# Nanobody replacements against a Spirulina DNA-binding protein

The surface covered by the nanobody was a patch of strands and loops on a DNA-binding protein from Spirulina, where aromatic and aliphatic side chains lay among acidic ones. The target sequence may be just one domain of that protein.

Target: MWGLTGCGAIADRFTTGGQISHIEAQQAGQSIRLEGQVTQQAAFLEGGAYEVEDSSGRIWVLTTGELPAVGDRLTIQGEIVYEDIGIEGMGEVYIRELERQSR

Starting nanobody (VHH): QVQLVESGGGLVQAGGSLRLSCAASGFTISGFIMAWYRQAPGKEREWVAAINSDGSKTKYADSVKGRFTISRDNAKNTVYLQMNSLKPEDTAVYYCYVKIGREYWGQGTQVTVSA

Backbone model:
Amino acid sequence: MWGLTGCGAIADRFTTGGQISHIEAQQAGQSIRLEGQVTQQAAFLEGGAYEVEDSSGRIWVLTTGELPAVGDRLTIQGEIVYEDIGIEGMGEVYIRELERQSR
Amino acid sequence: QVQLVESGGGLVQAGGSLRLSCAASGFTISGFIMAWYRQAPGKEREWVAAINSDGSKTKYADSVKGRFTISRDNAKNTVYLQMNSLKPEDTAVYYCYVKIGREYWGQGTQVTVSA
């Protein structure tokens, strides 16, 4: 698709913007590649979450690893997850991080 | 670390009102659903109210609908529960809640409603 660098043999180049706002709960289980900048983070006992923003919106990414710094620009490969709190209509879409690269 | 700290509980007569606050730290609430639960002595913890990330959708347990209002102030990183027309049956420890991969709970604030 894209990607011209040698890491993982991925050579991606794509126009910035527009991806985050199109992520929907019905896509849960699908893989996705996002590019954006870290705007906030929240540490857990193990791993944490960070928010990524592109030109269309923001989404939280959960990681089991170290958190990126606020301001980092990243390319993220992950899985779309829908998780509810057990109350109908009260769920969140987030990304489970599989891999990321700094830019 | 994610922390939730409730306040505003106390003793109030039936028919009265209280406003609970939940101050969050270690994250910004702006991206997450927030909720209130309560637990009366000898009972299971039960859901009371929930509010989505931007506040555009709220939901309530039937037992509190029309009497309680959940709200959020993302700039203050705080969630509120306005409790009106309180009844003795509302007596419980009230907990603030968020789920970010895993569940996080506050330590709770006691609400006691006397007849």

Residues are numbered sequentially along each chain, without an antibody numbering scheme. All structures and binding outcomes here were predicted by computer, and none was measured. Each step made one or more replacements in the parent, meaning the best design up to that point, and was compared with it.

## Step 1: R102E

R102, in the binder's CDR3, only grazed target L45 and E46. Predicted binding was unchanged by reversing its charge, and the starting design remained the parent. E102 made no lasting contact, so the position probably lay too far out for its charge to matter.

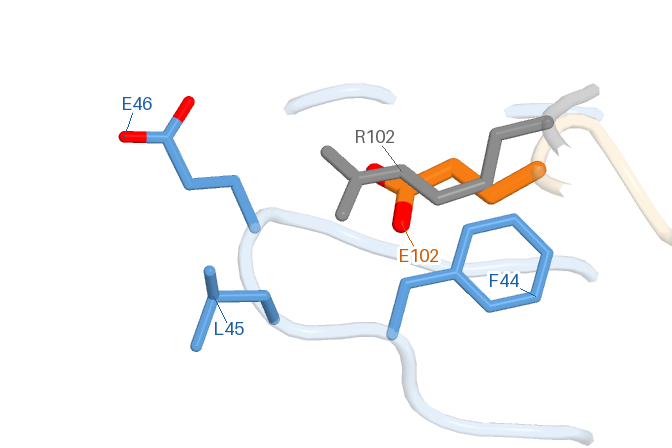
R102E beside target F44, L45 and E46, with the old side chain in gray, the new one in orange and target residues in blue. Here and below, any dashes link polar atoms that lie close in one sampled model; the description keeps to bonds found in a majority of the models.

## Step 2: A35T, T58L and G101D

These binder residues all had marginal contacts: A35 (CDR1) with target I85, T58 (CDR2) with target M90, and G101 (CDR3) with target L62 and E83. Predicted affinity held level, and the parent was kept. D101 settled against target F44, while T35 and L58 contributed little. Binder K59 gained target I87 as binder Y97 lost target I85, so gains and losses may have cancelled.

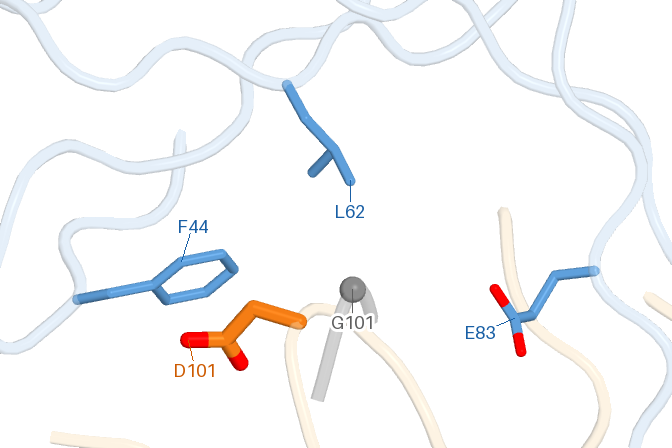
G101D with target F44, L62 and E83.

## Step 3: F32N

F32 in CDR1 rested against target W60. Asparagine there left predicted binding about the same, so it was not adopted. N32 hydrogen-bonded to W60, and binder I100 shifted from target F44 to W60. Together these may have made up for the missing ring.

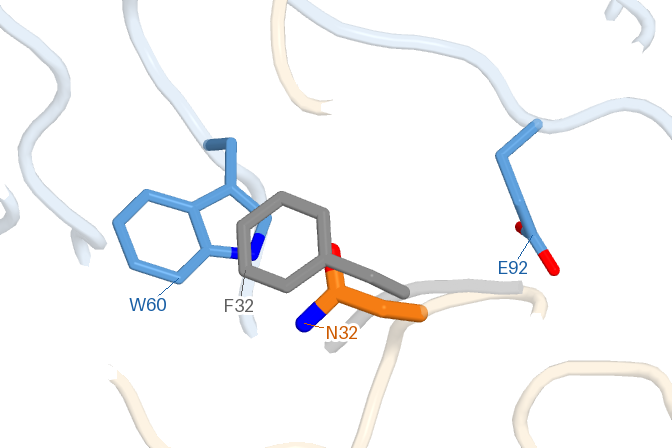
F32N with target W60 and E92.

## Step 4: A50S and S53D

In CDR2, A50 lay against target M90 and S53 brushed target E92. Predicted affinity fell, and the pair was dropped. S50 still met M90, but D53 held no contact. An acid near E92, or a hydroxyl beside the nonpolar methionine, could have been responsible.

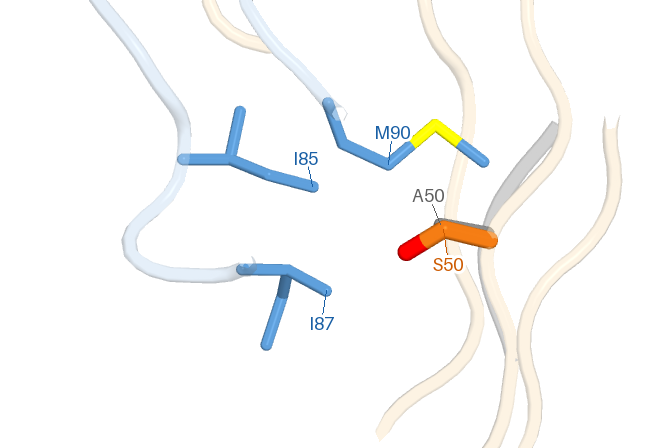
A50S with target I85, I87 and M90.

## Step 5: T28F and I100L

T28 (CDR1) touched target Q40, and I100 (CDR3) leaned on target F44. The replacements made no appreciable difference to predicted affinity, and the parent stayed. F28 and L100 kept the same partners, suggesting that the larger ring and the altered branching found nothing extra to cover.

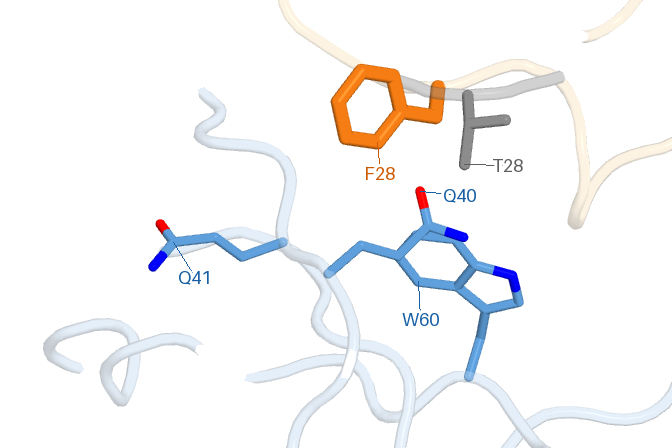
T28F with target Q40, Q41 and W60.

## Step 6: G31N, I100L and Y104H

G31 in CDR1 was at the fringe of target W60 and E92, while I100 and Y104 in CDR3 both contacted target F44. Predicted binding was essentially unchanged, and none of the three was retained. N31 hydrogen-bonded to target E51, L100 touched both F44 and target A49, and H104 stayed on F44. Evidently, added contacts did not always bring a predicted gain.

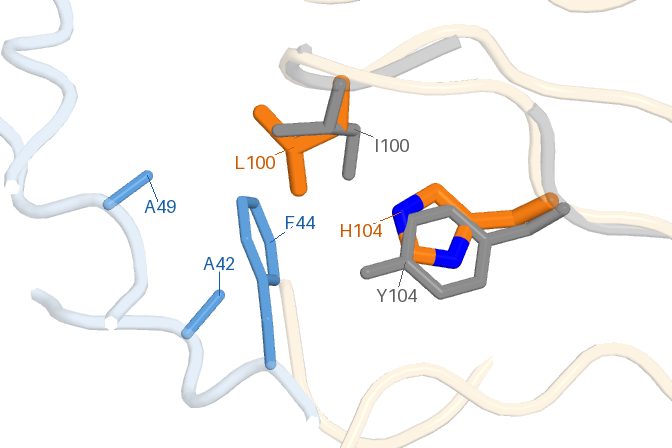
I100L and Y104H with target A42, F44 and A49.

## Step 7: I33E, K57F and K99S

I33 (CDR1) nestled among target I85, M90, G91 and E92. K57 (CDR2) lay along target M90, and K99 (CDR3) formed a salt bridge with target E83. Predicted affinity fell sharply, and the variant was discarded. It could not be placed reliably on the target. Plausible causes were an acid in a largely nonpolar spot next to E92 and the removal of the salt bridge.

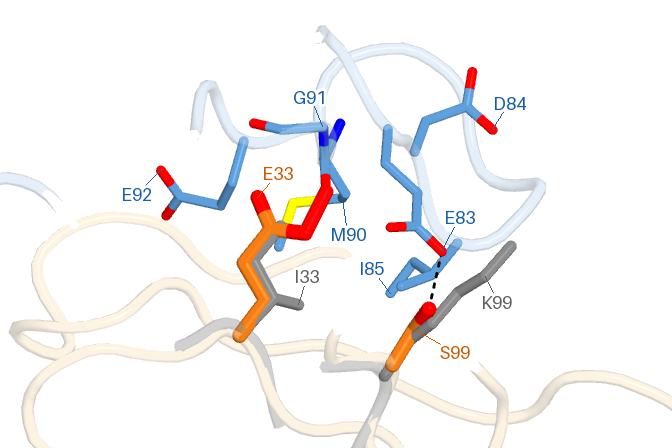
I33E and K99S with target E83, D84, I85, M90, G91 and E92.

## Step 8: F32Y and I33D

In CDR1, F32 contacted target W60, and I33 sat between target I85 and the stretch from M90 to E92. The pair was expected to reduce affinity greatly, so the parent stood. No dependable binding arrangement emerged. As in step 7, an acid at binder position 33 was a suspect, though it had not been introduced alone.

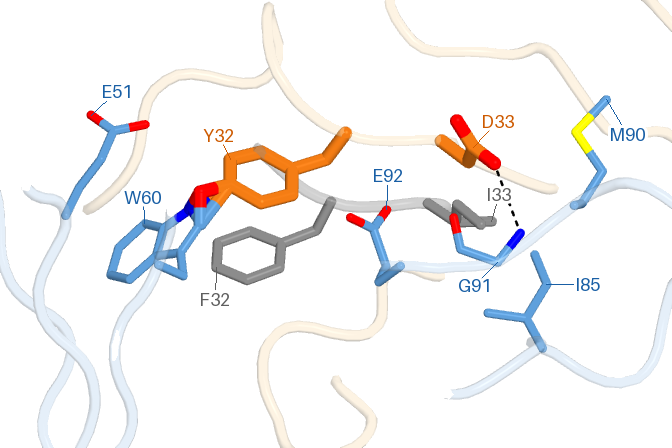
I33D and F32Y with target E51, W60, I85, M90, G91 and E92.

## Step 9: F32Y

This replacement added only a hydroxyl to the binder ring that met target W60. Predicted affinity decreased, and tyrosine was not kept. Y32 still lay against W60, so the contacts did not explain the decline. The loss was smaller than in step 8, which implicated I33D in the additional damage there.

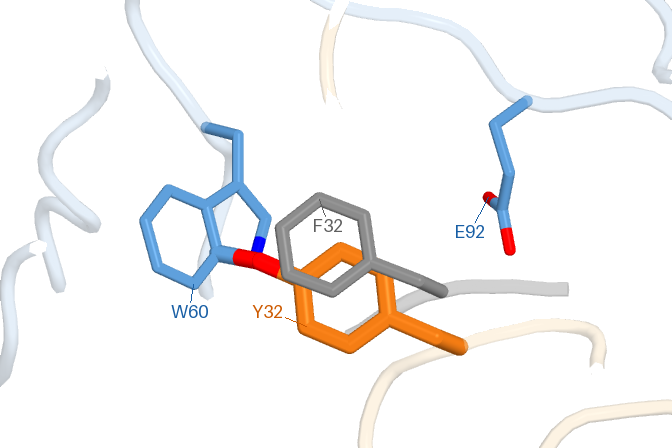
F32Y with target W60 and E92.

## Step 10: I33F, N52D and G101R

Binder I33 contacted target I85, M90, G91 and E92. N52 (CDR2) skimmed target M90, and G101 was loosely near target L62 and E83. Predicted binding was reduced, leaving the parent in place. F33 kept the old partners and added a backbone hydrogen bond to E92. R101 met L62 and hydrogen-bonded to E83 and the backbone of target T63, while D52 stayed marginal. Crowding by the ring, or another acid facing this acidic surface, may have outweighed the new bonds.

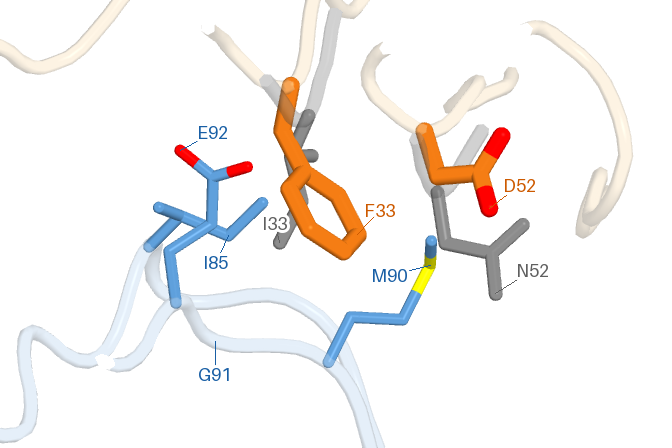
I33F and N52D with target I85, M90, G91 and E92.

## Step 11: F27I and F32W

In CDR1, F27 scarcely reached target A42, and F32 rested on target W60. Predicted affinity increased, and this variant became the parent. I27 fitted against A42, while W32 spanned target W60, L62 and Y94. Broader nonpolar coverage was the likely benefit, although neither replacement was tested separately.

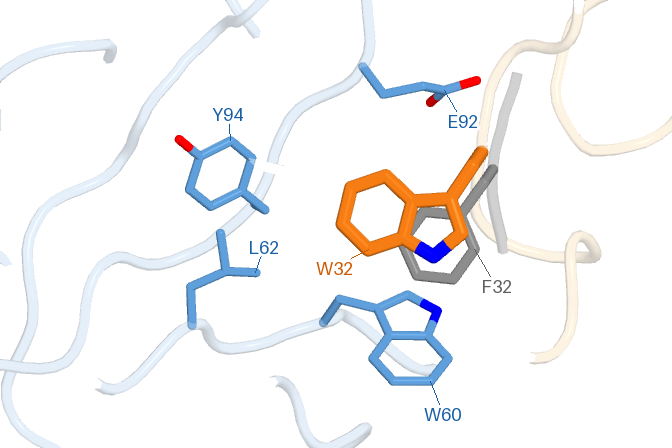
F32W with target W60, L62, E92 and Y94.

## Step 12: N52R, K99R and G101D

In the new parent, binder N52 lightly touched target M90 and E92. K99 lay against target E83 and hydrogen-bonded to the backbone of target D84, and the backbone of G101 bonded to E83. Predicted binding was improved, and all three replacements were carried forward.

R52 ran along M90 and formed a salt bridge with E92, R99 formed one with E83, and D101 met target F44. Binder S53 also closed on E92, though binder W32 lost target Y94. Pairing arginines with the target's acids probably helped, but the share of each replacement was unknown.

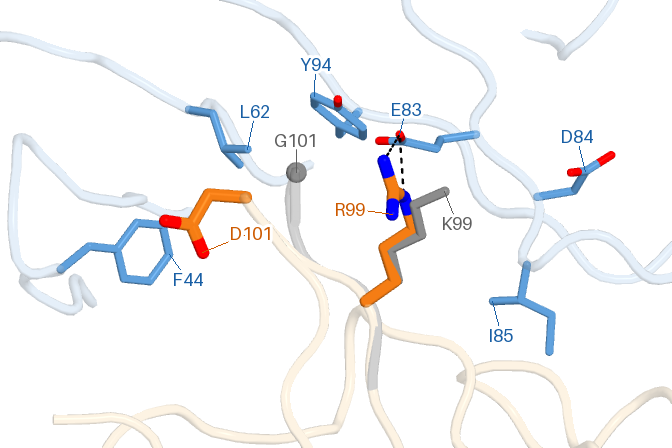
K99R and G101D with target F44, L62, E83, D84, I85 and Y94.

## Step 13: T28R, K57R and I100V

Binder T28 hydrogen-bonded to target Q40, K57 lay along target M90, and I100 contacted target F44. This combination was expected to reduce affinity and was set aside. R28 touched Q40 without the hydrogen bond, R57 only skirted target G89 and M90, and the smaller V100 remained on F44. Binder S53 also packed less closely with target E92. Several small losses may have added up.

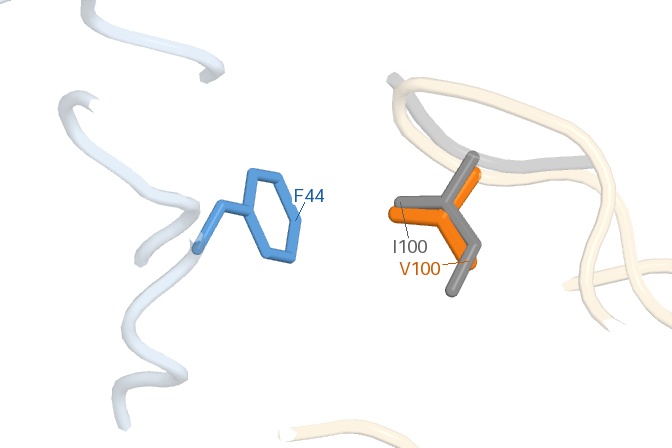
I100V with target F44.

## Step 14: I33K, Y97Q and I100Q

All three binder residues made nonpolar contacts: I33 around target I85 and M90, Y97 (CDR3) with I85, and I100 with target F44. Predicted affinity decreased steeply, and the parent was retained. The model found no convincing placement for the variant. Putting charged or polar groups against both hydrophobic patches at once was probably too costly.

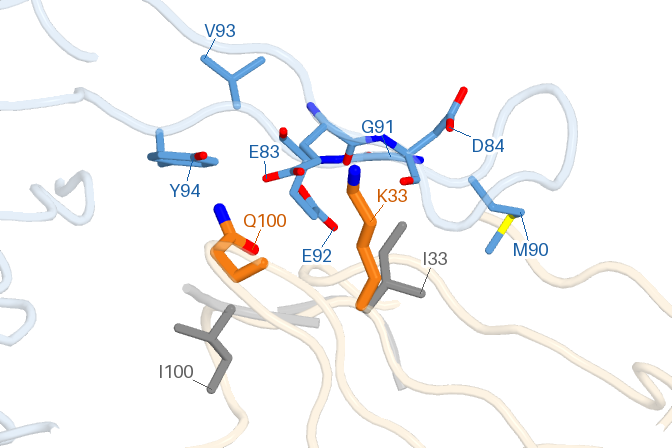
I33K and I100Q, with the variant laid onto the parent's pose, near target E83, D84, M90, G91, E92 and Y94.

## Step 15: I27K

Binder I27 was by now tucked against target A42, F44 and W60. With lysine there, predicted binding was greatly reduced, so isoleucine stayed. K27 contacted A42 and F44 and hydrogen-bonded to the backbone of target A43, but it lost W60. That bond likely could not repay the cost of bringing a charge into a nonpolar patch.

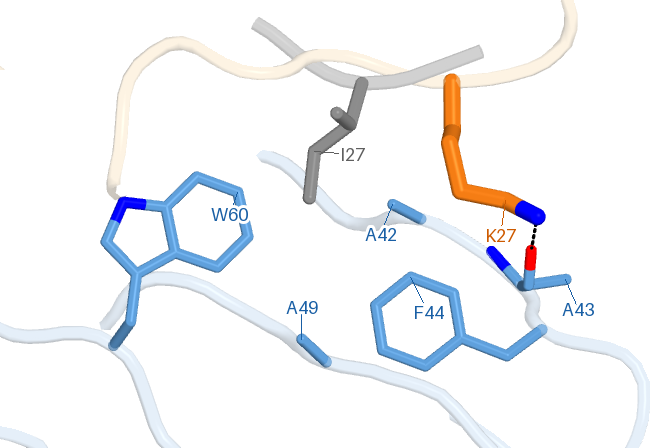
I27K with target A42, A43, F44, A49 and W60.

## Step 16: Y104W

Binder Y104 had only slight contact with target F44 in this parent. Predicted affinity fell with tryptophan, and the replacement was dropped. W104 did press against F44, but binder D101 moved off that ring toward target L62 and E83. The larger side chain apparently displaced its neighbor and brought two negative charges together.

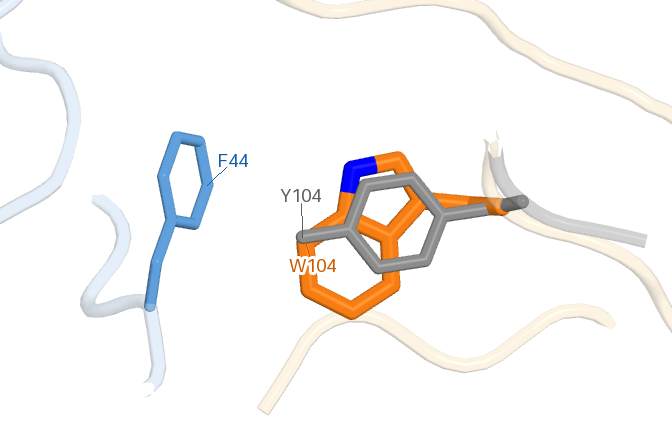
Y104W with target F44.

## Step 17: I33L, S53M and K57I

Binder I33 contacted target I85, M90, G91 and E92. S53 hydrogen-bonded to E92 through both backbone and side chain, and K57 lay on M90. Predicted affinity neither rose nor fell appreciably, so the parent stayed. L33 lost G91, M53 kept the backbone bond but not the side-chain one, and I57 drew back from M90. New packing of binder W32 with target Y94, and of binder R52 with E92, may have compensated.

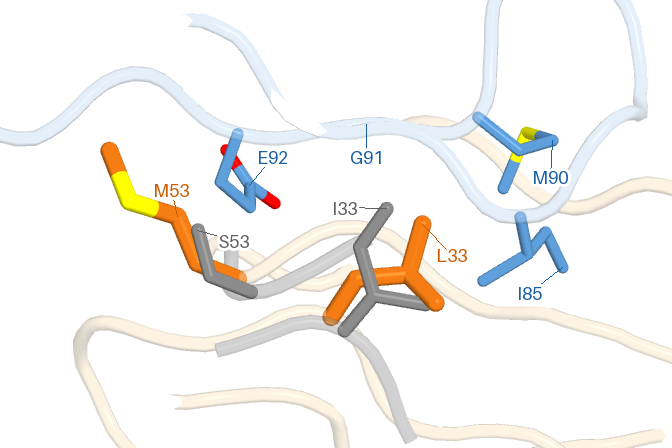
I33L and S53M with target I85, M90, G91 and E92.

## Step 18: I33T

Binder I33 lay against target I85, M90, G91 and E92 with an entirely nonpolar side chain. Predicted affinity rose with threonine, and the replacement was kept. T33 retained I85 and M90 and hydrogen-bonded to E92, while binder W32 regained target Y94. Threonine likely suited this mixed site by offering both a methyl group and an uncharged hydrogen-bond donor.

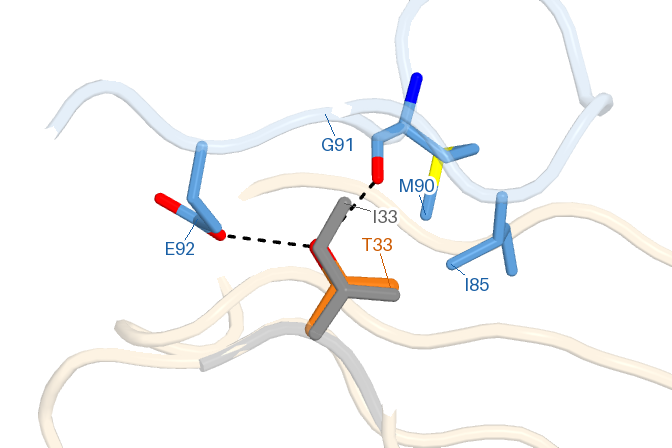
I33T with target I85, M90, G91 and E92.

## The final design

The best design overall carried F27I, F32W, I33T, N52R, K99R and G101D. Its predicted binding was greatly improved over the start, and its interface was modelled with confidence.

Final nanobody: QVQLVESGGGLVQAGGSLRLSCAASGITISGWTMAWYRQAPGKEREWVAAIRSDGSKTKYADSVKGRFTISRDNAKNTVYLQMNSLKPEDTAVYYCYVRIDREYWGQGTQVTVSA

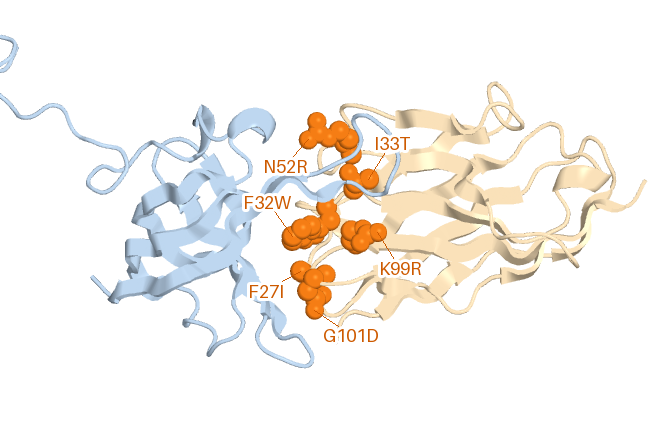
The final complex, with the target in pale blue, the binder in pale orange and side chains that differ from the start as orange spheres.

## What the target wants from a binder

The predictions favored nonpolar cover for the target's A42, F44, W60, L62 and Y94. Binder I27 and W32 supplied much of it, with V2, I100 and D101 also meeting F44. On the other patch, binder Y97 covered target I85, W47 covered target I87, and A50, R52, K57 and K59 surrounded target M90.

At the target's acids, the predictions favored basic or hydrogen-bonding partners: binder R99 by target E83 and D84, and binder R52, S53 and T33 at target E92. Binder position 33 did best with a small, uncharged side chain able to both pack and donate a hydrogen bond. Binder T28 added a hydrogen bond to target Q40.

The predictions disfavored lysine at binder position 27, tyrosine at 32 and tryptophan at 104. Every variant with a charge at binder position 33 had far lower predicted affinity, and those with an acid at 52 or 53 also declined, although all of these carried other replacements too.